Sequence variants of a minibinder against a Pseudomonas mandelii TonB-dependent receptor

A phenylalanine at the very end of the target chain marked one edge of the binding site, a surface made mostly of β-strands. The target was a TonB-dependent receptor domain-containing protein from Pseudomonas mandelii, and the binder had 93 residues.

Target sequence: MFSTPLNAKSPFTTYRLPGAFNKLTIGGGVNWQDSIYTYAVNPAGNSEKIQQDAYALVNLMARYEFTENLSGQVNANNVTDEKYFDIFDAYGALTYGAPRSITASAKYRF

Starting binder: PPKEEDLIFFFFSDGRVLRVTILDGVVTFRDADGTILEVGVADSPKEAKRLIRRVIRRHFGPDQLAPQKQLINQQFRFLFGDDDDDDDDDDDD

Predicted starting complex, target first:
Amino acid sequence: MFSTPLNAKSPFTTYRLPGAFNKLTIGGGVNWQDSIYTYAVNPAGNSEKIQQDAYALVNLMARYEFTENLSGQVNANNVTDEKYFDIFDAYGALTYGAPRSITASAKYRF
Amino acid sequence: PPKEEDLIFFFFSDGRVLRVTILDGVVTFRDADGTILEVGVADSPKEAKRLIRRVIRRHFGPDQLAPQKQLINQQFRFLFGDDDDDDDDDDDD
């Protein structure tokens, strides 16, 4: 039996804080993947179930307006550093999923 | 018209850092120490993304590029306002 995970687009919501912190926008999202499995012949010649349990990836964002002309943003994906395999076929071609990853930007308009 | 300068920092899983500066279409790539690794020219955000992916692959390895592909898109949405897919990158063959 072969199952395919549900590939829903990740909801990702941002929110600009009110009041005194209105230069700050925060955001977050969760990617959920259902369990997947297949059967393959192991090196001993036996059929073996290859399975990955369901997992969730948590992504976060923060953006700050330092001035009218300068703002910055940081994004972090897989903030819990969930360990998972991204793709496999029936004979075990597995790719590691992306670990926790961080990138930051600033833009200046003058 | 206002001038633009954009700065992007990539923090790789092995502790290395790539600093990218975009000014007037000139894209400059530096390591954590400020040493220039490469300089390129991009006439659009899509071209700048292609240069960034190429430089990451060439100087940091394809294993460091894969986790950064989604983050590149997120930073470019912030910097330039476009929601670009990178699923049709012709240079990734």

All structures were computer models, and every effect on binding was predicted from them rather than measured. In the starting design, the binder's first strand paired with the target's last strand, from I102 to F110, while its second helix lay across the adjoining sheet. Each variant was built on and compared with the best design so far, called the reference. All replacements were in the binder.

The first variant, E5G/L71N, changed a strand residue whose backbone bonded to target Y108 and R109, and a helix leucine resting on target N75, N77 and S101 to T103. It was a poorer predicted binder. G5 kept the backbone bonds and N71 hydrogen-bonded to target N77, S101 and T103, but binder K3 lost its pairing with target F110. Flexible glycine may have loosened that end of the strand.

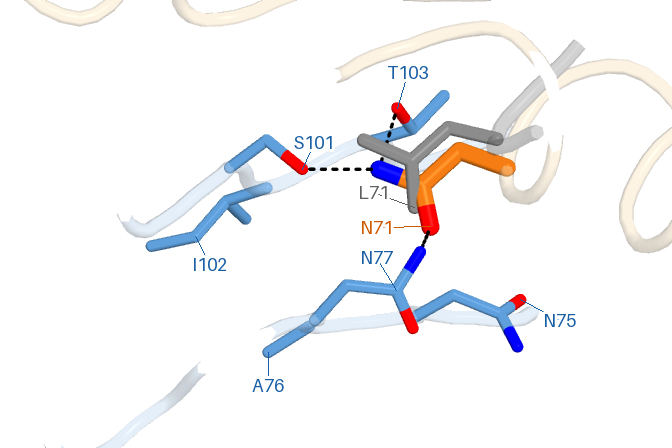
L71N is shown with the old side chain in gray, the new one in orange and target residues, including N77, S101 and T103, in blue. Only one of the repeated predictions is pictured each time, with dashes for its possible hydrogen bonds; the text counts only contacts that most of the models share.

In D6P/L7Y, the original aspartate formed a salt bridge with target R109, and the leucine paired with the backbone of target A106. The result was a large predicted loss. Y7 kept the pairing, but P6 only grazed target A106 and K107, and the salt bridge was gone. Proline's constrained backbone probably suited the strand badly.

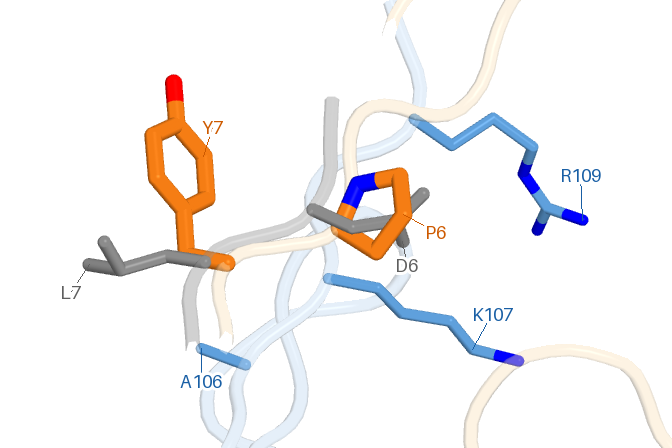
D6P and L7Y are shown with target A106, K107 and R109.

Q74Y/F78L altered two helix residues: Q74 lay against target N75, and F78 spanned target R63, S71, G72, Q73, S105 and K107. The pair was predicted to weaken binding greatly. No reliable bound arrangement emerged, so new contacts could not be assigned. Leucine may have been too small for the patch the ring had covered, although the bulkier tyrosine could also have interfered.

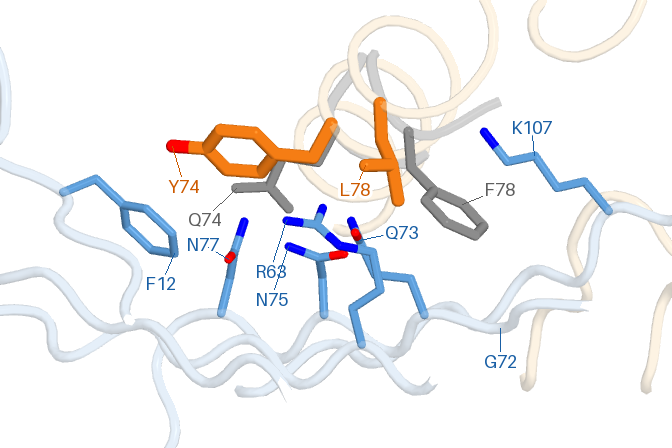
Q74Y and F78L are laid onto the earlier design's pose, near target R63, Q73, N75 and K107.

K3R/P67N replaced a lysine that paired with and leaned on target F110, and a helix proline that touched target loop residues A98 and P99. This variant was a better predicted binder and became the reference. Both new residues kept the old contacts, and N67 added a backbone hydrogen bond to target S101. That bond may have helped, but its effect could not be separated from that of the arginine.

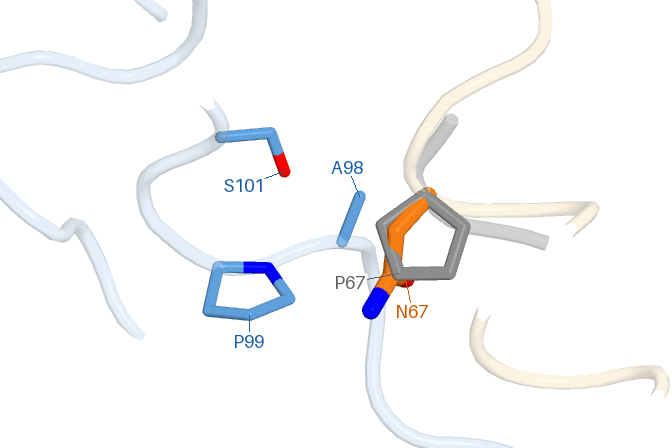
P67N is shown with target A98, P99 and S101.

E5L/F10P changed the glutamate bonded through its backbone to target Y108 and R109, together with a phenylalanine lying on target T103. A large predicted loss followed, and the binder could not be placed with confidence. Proline between the paired binder residues F9 and F11 plausibly distorted the strand, though a cost from L5 was not excluded.

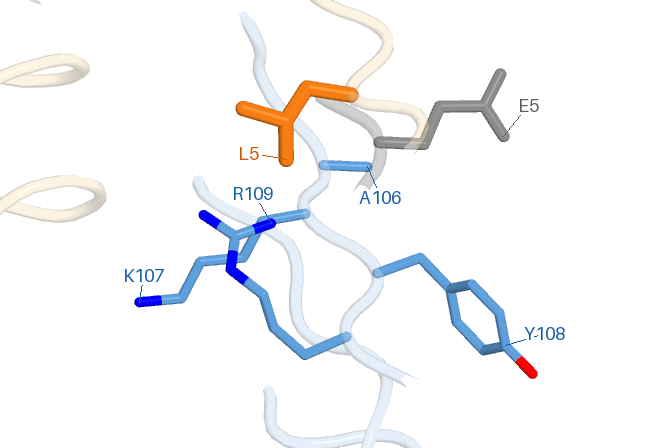
E5L is laid onto the earlier design's pose, beside target A106 to R109.

L71R/L79F exchanged two helix leucines, the first seated between target N75 and T103 and the second against target S105 and K107. The variant was a far poorer predicted binder, with no dependable model of the complex. Two larger side chains may have kept the helix from settling against the sheet.

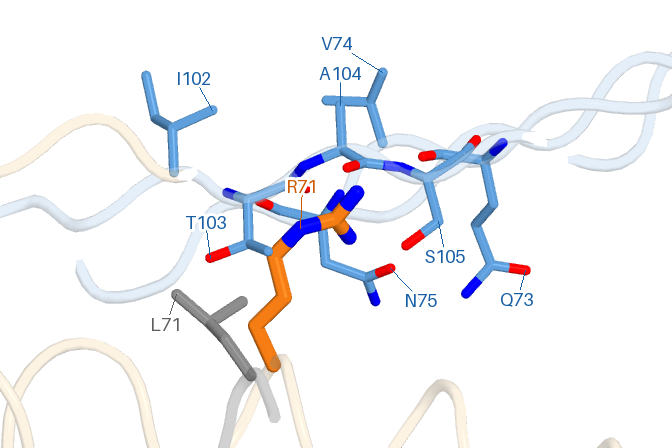
L71R is laid onto the earlier design's pose, near target Q73, N75, T103 and S105.

D6Y/N67P removed the aspartate bridged to target R109 and restored proline where asparagine had contacted target A98, P99 and S101. Predicted binding was essentially unchanged, and the reference was retained. Y6 lay against target K107, P67 touched only A98, and binder P2, I8 and L23 gained contacts. Either these gains offset the losses, or the salt bridge and N67 mattered little.

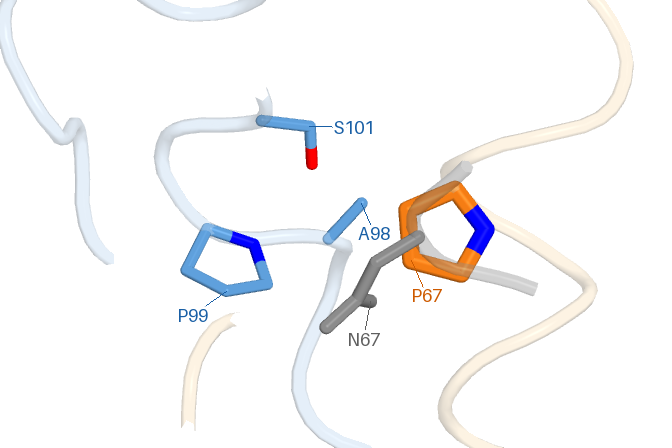
N67P is shown with target A98, P99 and S101.

F11M/L71M placed methionine at two positions touching target I102: F11 also paired with its backbone, while L71 covered the surrounding patch. The replacements were predicted to weaken binding sharply, and the binder's position became uncertain. Flexible methionines may have supported this end of the interface less well, but no contacts were available to test that idea.

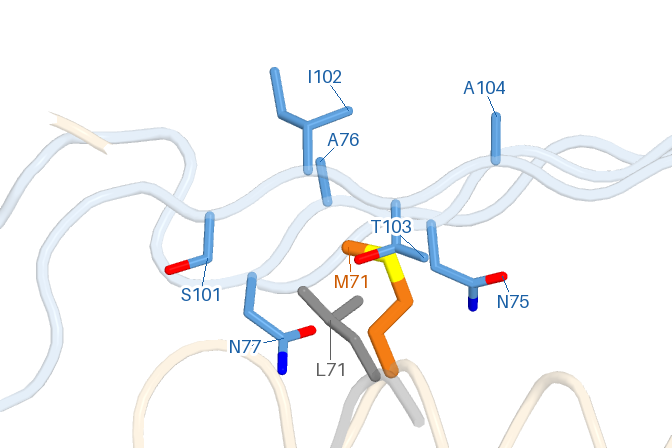
L71M is laid onto the earlier design's pose, near target N75, N77, I102 and T103.

D6E/Q75R lengthened the acidic partner of target R109 and replaced a glutamine that hydrogen-bonded to target N75 and S105 and to the backbone of T103 and S105. This brought a large predicted loss. E6 lay on target K107 without a salt bridge, R75 kept a hydrogen bond only to S105, and binder F11 lost its hold on target I102. Arginine probably could not reproduce the network of a compact amide that both donates and accepts hydrogen bonds.

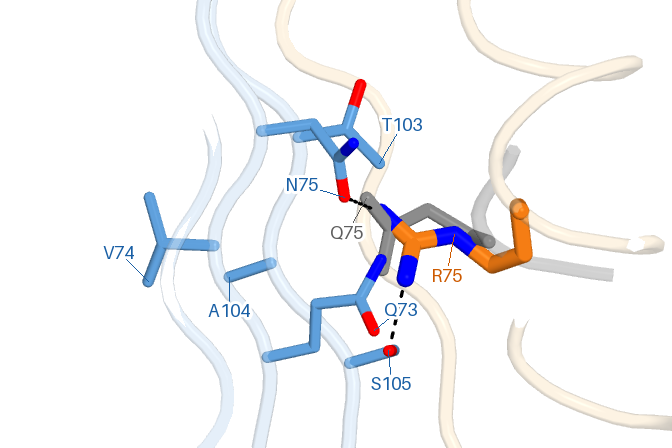
Q75R is shown with target N75, T103, A104 and S105.

In E4D/L79Q, the glutamate had formed a salt bridge with target R109, and the leucine had touched target S105 and K107 and made a backbone bond to R109. The variant was a poorer predicted binder. D4 still touched R109 but without the bridge, and Q79 contacted only K107. Shorter reach and reduced nonpolar packing may have outweighed a new salt bridge from binder D6 to target K107.

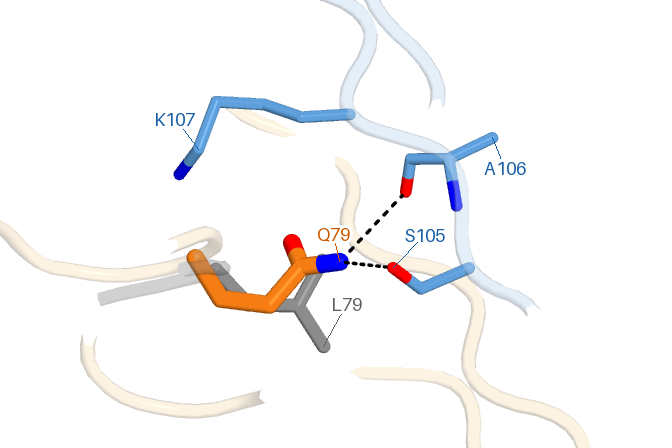
L79Q is shown with target S105, A106 and K107.

E4A/L79F changed the same two residues, the partners of target R109, S105 and K107, and was predicted to weaken binding. The binder shifted, leaving A4 with little contact and F79 against target S71 and K107, while binder F11 no longer packed against target I102. Either the missing charge or the larger ring could have been responsible.

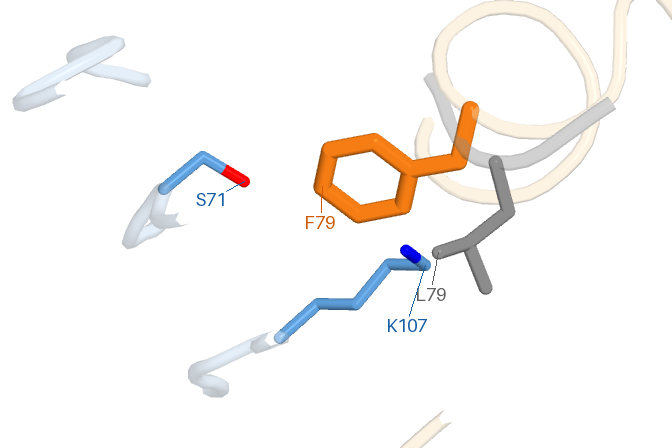
L79F is shown near target S71 and K107, with the old binder laid onto the new pose.

L7I/L71F replaced the leucine paired with target A106 and the one covering target N75, N77 and S101 to T103. The outcome was a predicted loss. I7 kept its pairing and F71 additionally reached target A76, but binder F11 lost its backbone bond to target I102, and binder E5 and D6 lost their bonds to target R109. The ring may have won its extra contact at the expense of strand alignment.

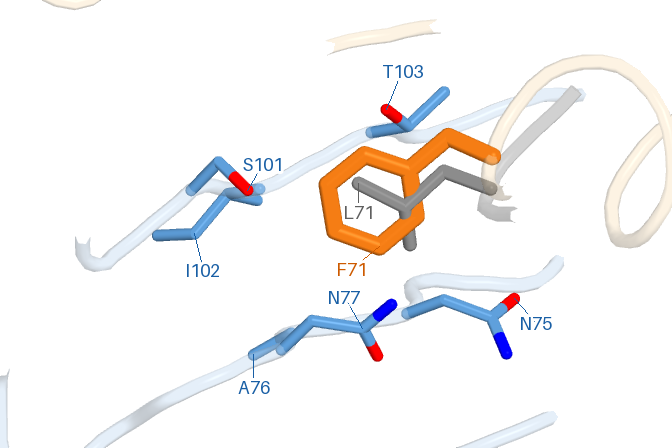
L71F is shown with target N75 to N77 and S101 to T103.

E5I/F9I changed two strand residues that had made only backbone bonds, E5 to target Y108 and R109 and F9 to target A104. The pair was predicted to strengthen binding and was carried into a new reference. Pairing with Y108 and A104 persisted, I5 now packed against target Y108 and F110, and binder L23 also reached F110, although binder D6 lost its salt bridge. Nonpolar contact with the two rings and isoleucine's preference for β-strands were both plausible causes, as neither replacement was tested alone.

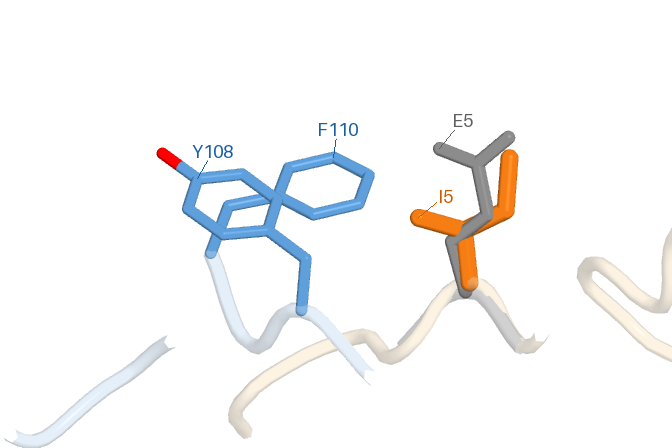
E5I is shown with target Y108 and F110.

Q68Y/L71N replaced a glutamine hydrogen-bonded to target T103 and the leucine now lying on target N75, N77, S101 and T103. Predicted binding stayed about level, so the reference stood. Y68 rested on S101, and N71 again hydrogen-bonded to N77, S101 and T103. On this polar patch, hydrogen bonds apparently could substitute for leucine packing, which pointed to glycine as the likelier liability in E5G/L71N.

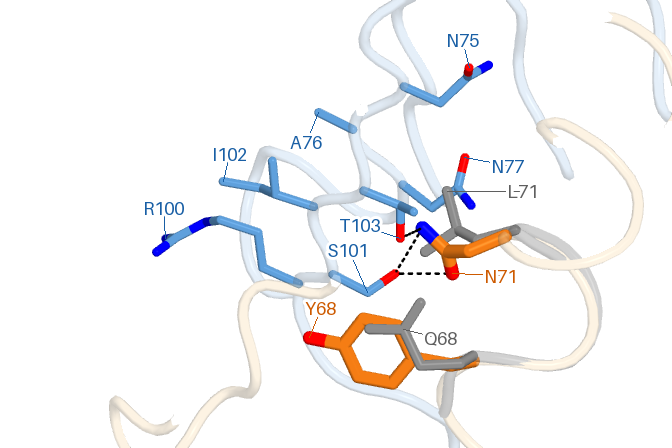
Q68Y and L71N are shown with target N77, R100, S101 and T103.

I9M/L71D altered the isoleucine paired with target A104 and the leucine on that same patch. There was no clear predicted gain or loss, and neither replacement was kept. M9 preserved the pairing and D71 hydrogen-bonded to target N77 and S101, while binder Q68 lost its bond to target T103. A short polar residue again seemed acceptable at position 71.

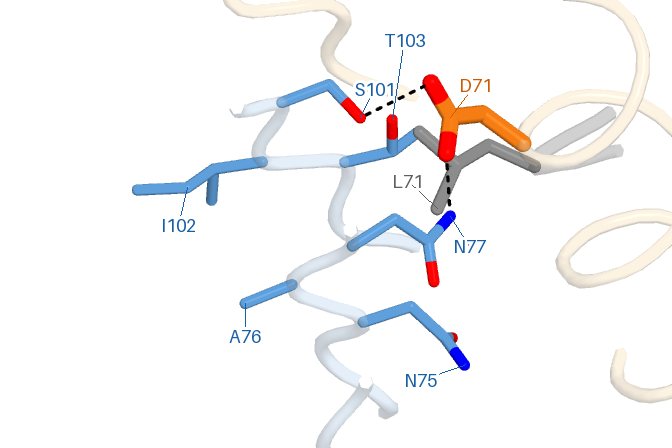
L71D is shown with target N75, N77, S101 and T103.

I5Y/L71V replaced the isoleucine against target Y108 and F110 and the leucine spanning target N75, N77, S101 and T103. The variant was a poorer predicted binder. Y5 retained only its backbone pairing, and V71 reached just N77 and T103. Reduced packing at both positions, without compensating hydrogen bonds, was the likely reason.

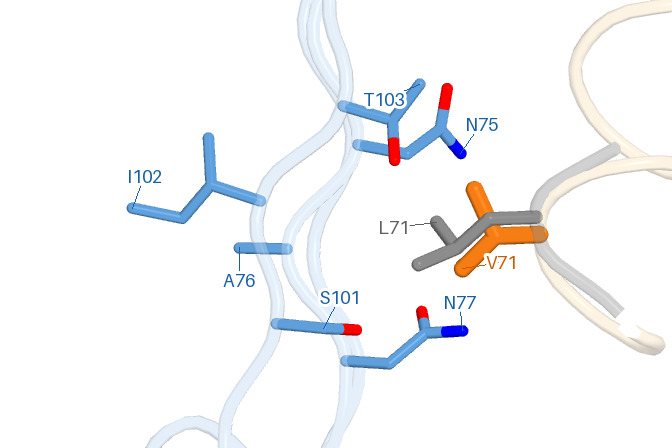
L71V is shown with target N75, N77, S101 and T103.

The best design overall carried K3R/E5I/F9I/P67N. It was a far better predicted binder than the starting design, and its interface was modelled with confidence.

Final binder: PPREIDLIIFFFSDGRVLRVTILDGVVTFRDADGTILEVGVADSPKEAKRLIRRVIRRHFGPDQLANQKQLINQQFRFLFGDDDDDDDDDDDD

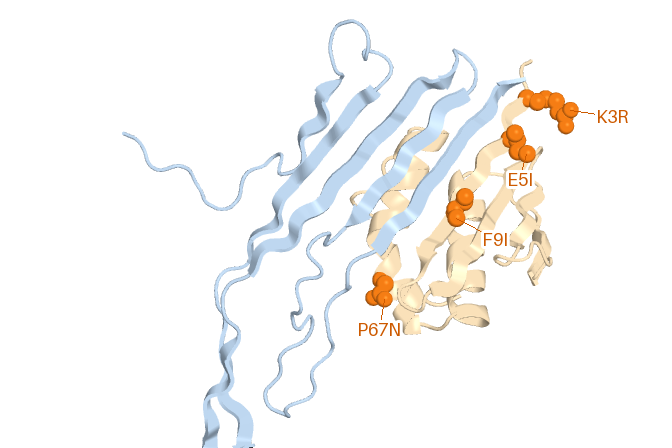
The final complex is shown with the target in pale blue, the binder in pale orange and the side chains that differ from the start as orange spheres.

Taken together, the predictions favored a regular binder strand whose positions 3, 5, 7, 9 and 11 paired with target F110, Y108, A106, A104 and I102. The preferred side chains were arginine at 3 against target F110, glutamate at 4 to reach target R109, isoleucine at 5 against the two terminal aromatics, and phenylalanine at 11 on target I102. Position 9 accepted several nonpolar residues, and the salt bridge from position 6 appeared dispensable. On the helix, the predictions favored keeping Q75 for its hydrogen bonds, F78 for its broad coverage and L79 against target S105 and K107, with asparagine or proline at 67 beside the target loop. Position 71 suited leucine or a short hydrogen-bonding residue.

Because replacements came in pairs, these individual assignments remained inferences. With that limit, the predictions favored avoiding proline or glycine within the paired strand, shorter residues at 4, tyrosine at 5, arginine at 75, a smaller side chain at 78, glutamine or phenylalanine at 79, and long, bulky or undersized nonpolar side chains at 71.